# Side-chain preferences of a minibinder against a fungal glutathione transferase

A loop tyrosine distinguishes this site on a glutathione transferase from Agaricomycetes, offering a binder both a ring to pack against and a backbone to pair with. The 92-residue minibinder examined here meets it with a β-strand. All structures and binding effects described are computed predictions rather than measurements.

Target sequence: MTLTIHGAPYSTCTRLVALICKEKQIPFNIQAVDLRKGEHKAPGFVAIQPFGQIPYIDDDGFILYESRAIARYLIRKYPNQGTPGLIPTDRKEEALFEQAASIESFNFNPFAAGIAYEKIFKVHRGLQTDEKVVQERVAMLSAKLDAYDVILGKQKYLAGNTVTLADLQHLPYGTLLANSGFSELFSSRPNVARWWSDLTNRPTWKDVLENLK

Starting binder: GSIKVTVYLPYKKLNEDNDGDLDEDDKLKKKTLKIVKRVVKEELGVAYEVTYKEVVFYEGFMIFMYELSNGRRVNAYVDVKPEGLKILVHIQ

Backbone model:
Amino acid sequence: MTLTIHGAPYSTCTRLVALICKEKQIPFNIQAVDLRKGEHKAPGFVAIQPFGQIPYIDDDGFILYESRAIARYLIRKYPNQGTPGLIPTDRKEEALFEQAASIESFNFNPFAAGIAYEKIFKVHRGLQTDEKVVQERVAMLSAKLDAYDVILGKQKYLAGNTVTLADLQHLPYGTLLANSGFSELFSSRPNVARWWSDLTNRPTWKDVLENLK
Amino acid sequence: GSIKVTVYLPYKKLNEDNDGDLDEDDKLKKKTLKIVKRVVKEELGVAYEVTYKEVVFYEGFMIFMYELSNGRRVNAYVDVKPEGLKILVHIQ
Repeated sequence: MTLTIHGAPYSTCTRLVALICKEKQIPFNIQAVDLRKGEHKAPGFVAIQPFGQIPYIDDDGFILYESRAIARYLIRKYPNQGTPGLIPTDRKEEALFEQAASIESFNFNPFAAGIAYEKIFKVHRGLQTDEKVVQERVAMLSAKLDAYDVILGKQKYLAGNTVTLADLQHLPYGTLLANSGFSELFSSRPNVARWWSDLTNRPTWKDVLENLK
Repeated sequence: GSIKVTVYLPYKKLNEDNDGDLDEDDKLKKKTLKIVKRVVKEELGVAYEVTYKEVVFYEGFMIFMYELSNGRRVNAYVDVKPEGLKILVHIQ
């Protein structure tokens, strides 16, 4: 049976789920949710996903939402195919993975999403970018990336010396920022720059950017 | 100064190129780029080179992101309406 992702091909969170499917060689299709018609706010959708958000998956009747939870579910379901080690199984290595995943969720994503909202997304509502707010959020994320550079100076990836989901979680918003005028966040620090180049050059991520429908 | 220009494109004009073999996303990308190039030339007085950088889907809008050869950034916010396209071109 083919996994169904209910989402939108160019949305950041849908791209994470699609990336994990490609990394793990999981066949999938995307069923578009029409955000323009408010489908995500309809009673039928909200009965499935109470926050009115995409993506969610339907895996033979098993419904799951939250892209980072979906990613963990899919990686663990397919341990013997695709990219190995995206979630380590050794107790201490798994703890370091969860530490790195928390770093992404609380020290990267809120600031990256906040910059994207103020600089890019807010404009579609007829609102004007407040450049002071953008600069403040860039400074905050920049300070976090200084800490990343320390970590990445000691090991190849955020959880150790092999790539994990914790690294891959940065790709959707990080790529959006890099392509919208904030590439210096990633290029100005040598260890972050090496790490970012390694992640963005993954064939799976290139495939998501070029071919996801 | 940033510049914001709204362009309305009826579906009749979208299909005038007789490229019915392209899927809807390819047609949208192609036409949006043509509109961005026109708006940039009209508003800035120079036909700068326009380099595609990224597309993202947010709250029902496809947002195409470009960089001009002069270093300025341009976003095209595409709202697909029943009657045609409403495209906000934001030259930053």

The binder's second strand runs past target Tyr10 and Arg15, while its second, third and fourth strands meet a target helix bearing Ile120, Phe121 and His124. Each mutant is made from, and compared with, the best design so far, termed the incumbent.

## 1. Mutant M65I

If M65I is applied to the binder, binding is predicted to go up. On the third strand, Met65 rests against target Leu176, whereas isoleucine only grazes that residue and target Ile120, Asn179 and Ser180. Binder Gln92 gains a hydrogen bond to target Lys119. Isoleucine's preference for strands may contribute, and this mutant becomes the incumbent.

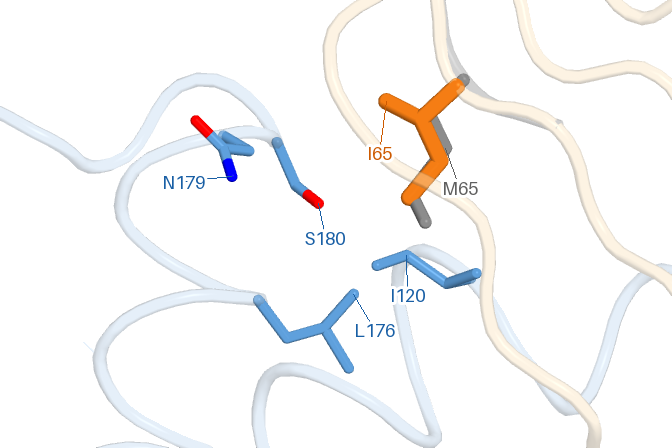
M65I beside target Ile120, Leu176, Asn179 and Ser180, with the old side chain gray, the new one orange and target residues blue. Only one of the repeated predictions is pictured each time, with dashes for its possible hydrogen bonds; the text follows the consensus of the predictions, so the two can differ.

## 2. Mutant F61Y

As a result of F61Y, predicted affinity holds about level. Either ring at this third-strand position lies against target His124, so the hydroxyl appears to add little. The incumbent stays.

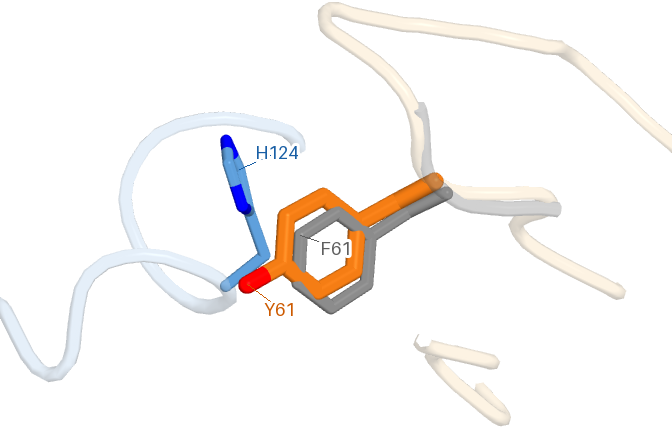
F61Y beside target His124.

## 3. Mutant K53V/Y58V

In predicted binding, the K53V/Y58V mutant is severely impaired. On the second strand, Lys53 contacts target Asn179 through packing and a backbone hydrogen bond, while Tyr58 lies against target Phe121 and His124. Valines may be too short to substitute, but the mutant cannot be placed reliably, and neither mutation is isolated.

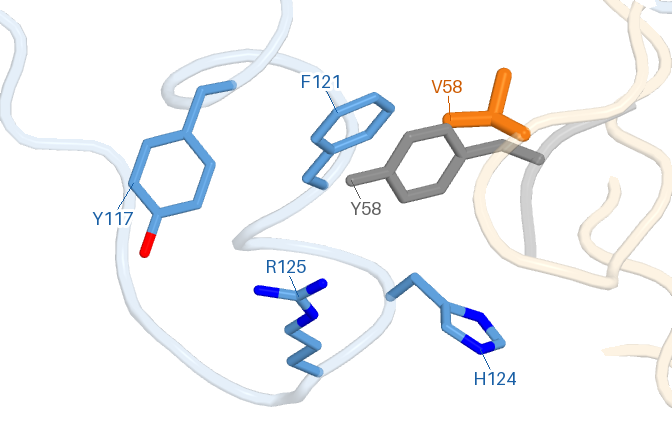
Y58V near target Tyr117, Phe121, His124 and Arg125.

## 4. Mutant E54R

Within the binder, E54R greatly decreases computed affinity for the target. Glu54, on the second strand, forms a salt bridge with target Arg15 and a hydrogen bond with target Asn179. Arginine would bring like charges together, which probably explains why no dependable binding arrangement emerges.

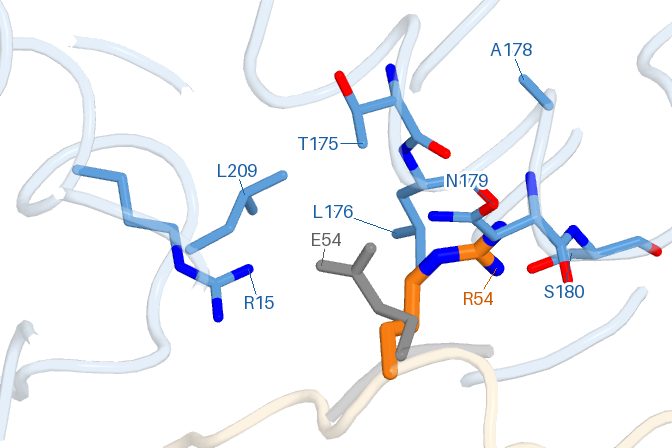
E54R, superimposed on the incumbent's pose, near target Arg15, Leu176 and Asn179.

## 5. Mutant E59K/I65T

If E59K and I65T are applied together, binding is expected to fall sharply. The binder's loop residue Glu59 hydrogen-bonds to target His124 and pairs with target Arg125, which lysine could repel. Threonine also makes binder position 65 more polar. The mutant's placement is uncertain, and the two effects cannot be separated.

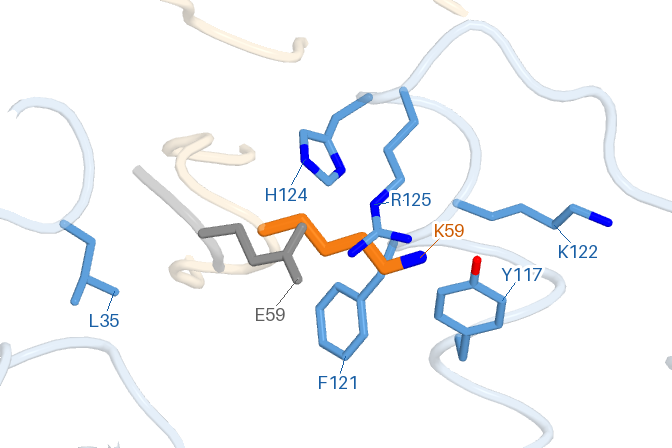
E59K, superimposed on the incumbent's pose, near target His124 and Arg125.

## 6. Mutant K4R/Y77F

As a result of K4R and Y77F, modelled affinity decreases. On the first strand, Lys4 only brushes the target, whereas arginine hydrogen-bonds to the backbone of target Leu127. On the fourth, Phe77 still meets target Val123 and His124 but loses tyrosine's packing against target Ile120 and hydrogen bond to its backbone. Binder Gln92 and Arg73 also lose contacts. The missing hydroxyl is a plausible but unisolated cause.

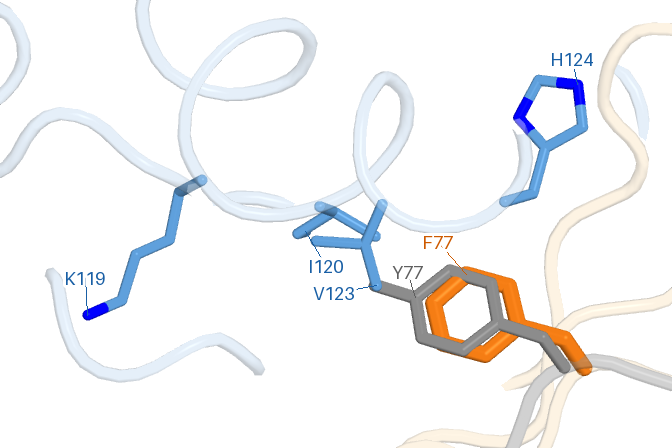
Y77F beside target Lys119, Ile120, Val123 and His124.

## 7. Mutant F61K

In computed binding, the F61K mutant is greatly weakened. The ring against target His124 gives way to a flexible cation, and no trustworthy complex results. Lost packing and the nearby positive charge of target Arg125 may both contribute.

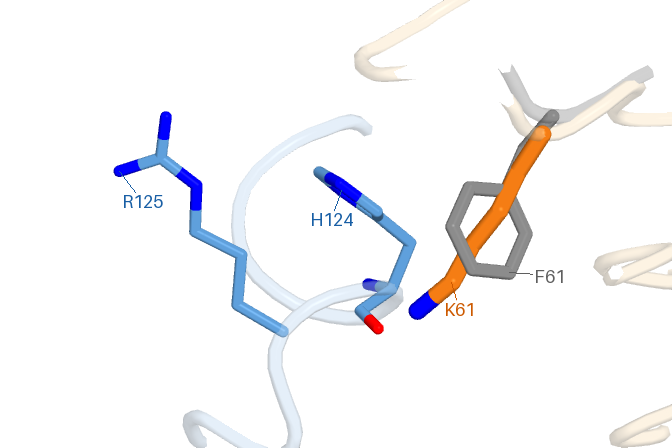
F61K, superimposed on the incumbent's pose, near target His124 and Arg125.

## 8. Mutant Y77Q

Within the binder, Y77Q sharply lowers predicted affinity. The mutant's orientation on the target is unresolved. Glutamine can form hydrogen bonds, but presumably cannot reproduce the ring's broad contact with target Ile120, Val123 and His124.

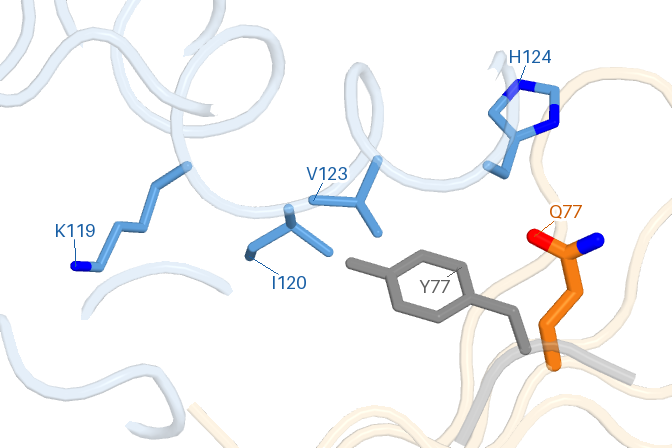
Y77Q near target Lys119, Ile120, Val123 and His124.

## 9. Mutant V56L

If V56L is introduced, binding is predicted to drop steeply. Leucine, like valine, meets target Phe121 and Leu176 from the second strand, so the contacts do not explain the loss. Valine's branching at the β-carbon may better suit the strand or the available space.

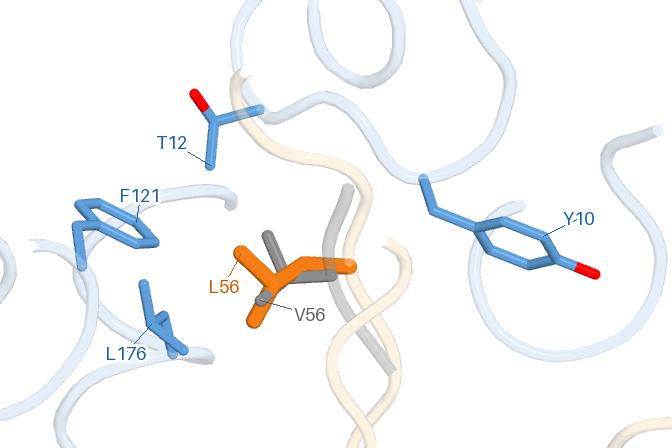
V56L among target Tyr10, Thr12, Phe121 and Leu176.

## 10. Mutant V56F

As a result of V56F, computed affinity decreases greatly. The ring keeps valine's partners and reaches target Thr12. Binder Tyr58 and Glu59, however, lose contact with target His124, which gains a hydrogen bond from binder Asp79. The added bulk seems to disturb the neighbouring interface.

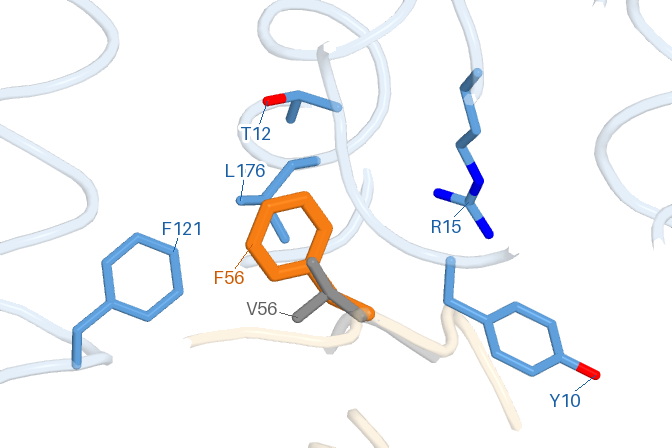
V56F among target Thr12, Phe121 and Leu176.

## 11. Mutant I65Q

In modelled binding, the I65Q mutant is severely impaired. Isoleucine sits lightly against a patch that includes target Ile120 and Leu176, whereas the mutant has no well-defined placement. A polar amide is probably costly beside these hydrophobic residues.

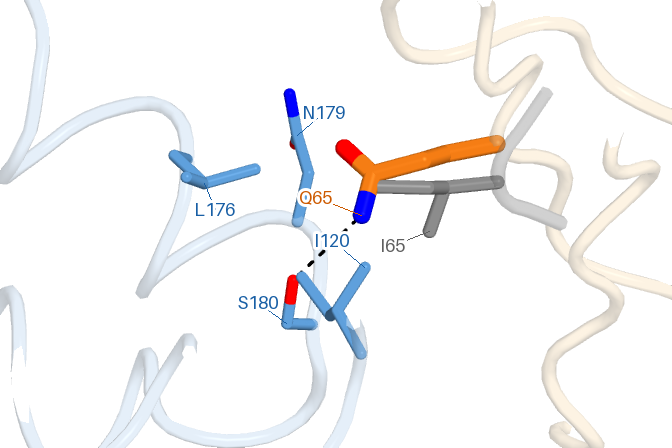
I65Q near target Ile120, Leu176, Asn179 and Ser180.

## 12. Mutant H90E

Within the binder, H90E greatly reduces expected affinity. On the fifth strand, glutamate packs against target Val123, which histidine only skims. Elsewhere, binder Asp25 loses a hydrogen bond to target Tyr10, and binder Glu59 disengages from target His124. These losses, or a charge against a nonpolar side chain, may be responsible.

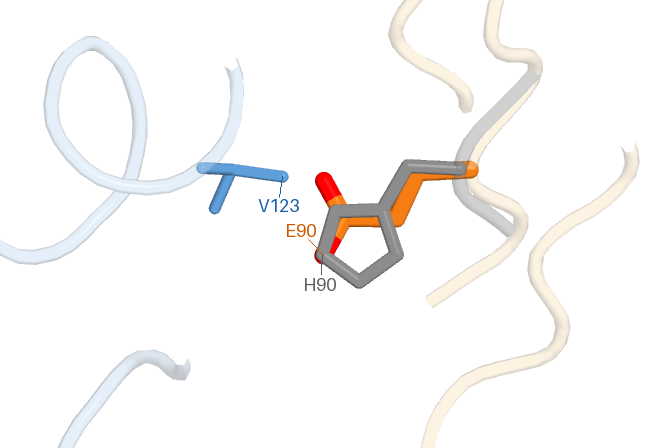
H90E beside target Val123.

## 13. Mutant D23W

If D23W is applied, predicted binding stays roughly flat. The binder's loop residue Asp23 forms a salt bridge with target Lys213, while tryptophan finds no lasting partner, and binder Arg73 leaves target Gly181. This bridge to the target's terminus appears dispensable. The incumbent is retained.

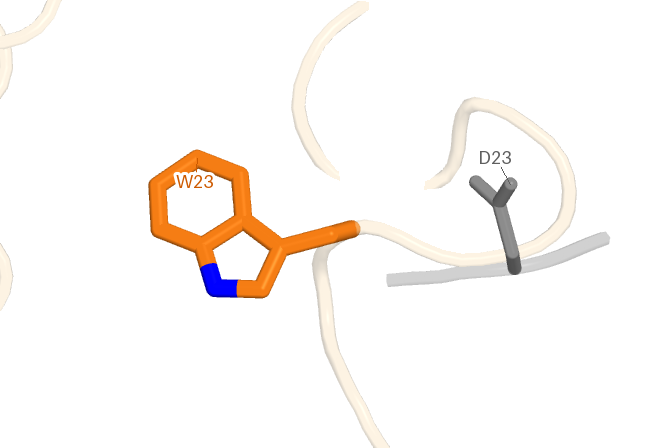
D23W, with the old binder superimposed on the new pose and no target residue close enough to draw.

## 14. Mutant Y58H/G60Y

As a result of Y58H and G60Y, predicted affinity decreases. Binder His58 keeps target Phe121 but loses His124. In the adjoining loop, Tyr60 rests on target Arg36, which glycine scarcely reaches, and binder Asp26 gains a salt bridge to target Lys213. The smaller ring at 58 or the loss of glycine's flexibility could outweigh these additions.

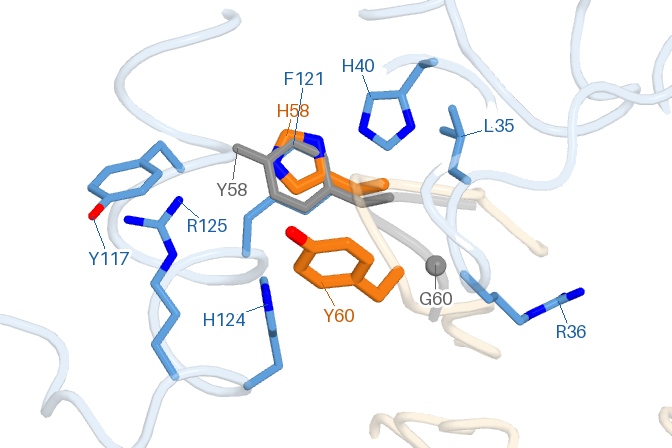
Y58H and G60Y near target Leu35, Arg36, Phe121 and His124.

## 15. Mutant R73F

In computed binding, the R73F mutant is improved. On the fourth strand, phenylalanine covers target Ser180 and Gly181 as arginine does, and binder Ile65 now settles against Ser180. A flat, neutral ring may fit these small loop residues better than a flexible cation. This mutant becomes the incumbent.

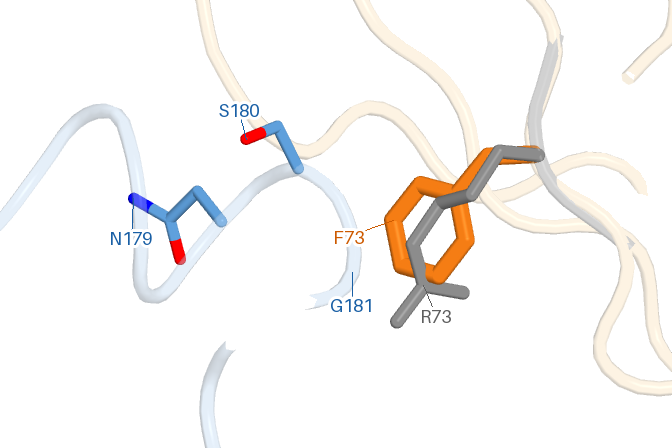
R73F beside target Asn179, Ser180 and Gly181.

## 16. Mutant Y58M/I63W

Within the binder, Y58M and I63W together greatly decrease modelled affinity. Methionine removes the ring facing target Phe121 and His124, while tryptophan may crowd target Ile120 and Phe121, where the third strand's Ile63 fits. No reliable complex is obtained, and either mutation could be responsible.

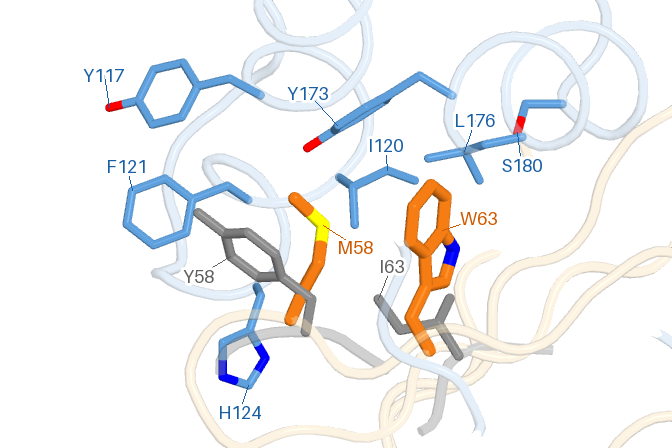
Y58M and I63W near target Ile120, Phe121 and His124.

## 17. Mutant F57L/F61I

If F57L and F61I are applied, binding is expected to go up. On the second strand, Leu57 preserves the backbone hydrogen bond with target Tyr10 and the packing against Tyr10 and Leu35, giving up target Ala8. Binder Ile61 still meets target His124, and binder Glu54 gains contact with target Leu176. Smaller aliphatic residues may seat the sheet better, although neither earns separate credit. Both pass into the incumbent.

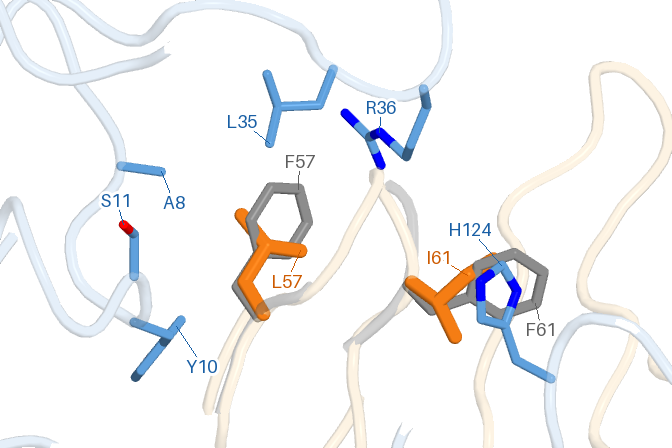
F57L and F61I near target Ala8, Tyr10, Leu35 and His124.

## 18. Mutant V56I

As a result of V56I, computed affinity essentially holds. Isoleucine keeps target Leu176 and exchanges target Phe121 for Thr12, while binder Glu54 loses its Leu176 contact. Set against leucine and phenylalanine, this tolerance suggests a preference for β-branching. Valine is retained.

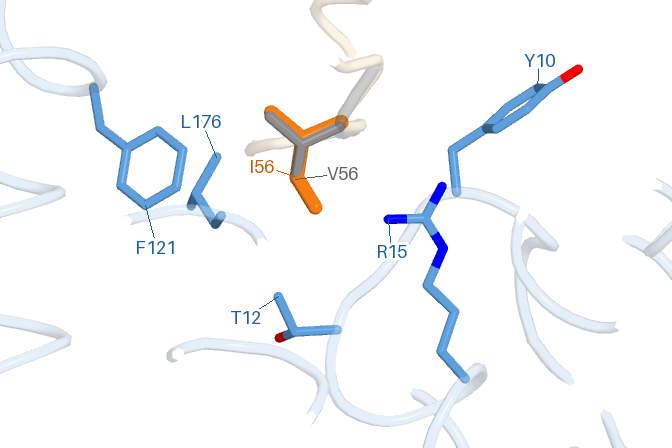
V56I among target Thr12, Phe121 and Leu176.

## The resulting design and the target's preferences

The best design carries F57L, F61I, M65I and R73F. It is predicted to bind far better than the start, with a confidently modelled interface.

Final binder: GSIKVTVYLPYKKLNEDNDGDLDEDDKLKKKTLKIVKRVVKEELGVAYEVTYKEVVLYEGIMIFIYELSNGRFVNAYVDVKPEGLKILVHIQ

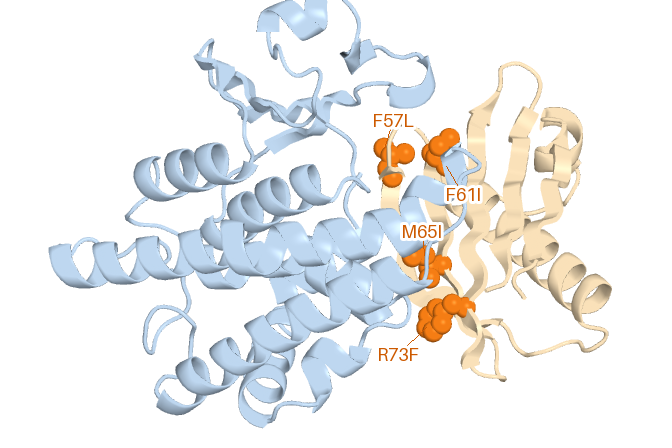
The final complex, with the target pale blue, the binder pale orange and side chains that differ from the start as orange spheres.

The predictions favor a second strand that pairs with target Tyr10 through binder position 57. Around it, they favor Glu54 opposite target Arg15, valine or isoleucine at 56 against target Leu176, and Tyr58 against target Phe121 and His124, followed by Glu59 facing target Arg125. The evidence for positions 58 and 59 comes only from paired mutations.

Elsewhere, the preferred binder surface is largely hydrophobic: Leu57 together with Ile61, isoleucine at 65 and probably 63, Phe73 over target Ser180 and Gly181, and Tyr77 reaching the backbone of target Ile120. Binder Asp23 appears replaceable. The predictions disfavor positive charge at 54 or 61, glutamine at 65 or 77, glutamate at 90, and leucine or phenylalanine at 56, even where a mutation adds contacts.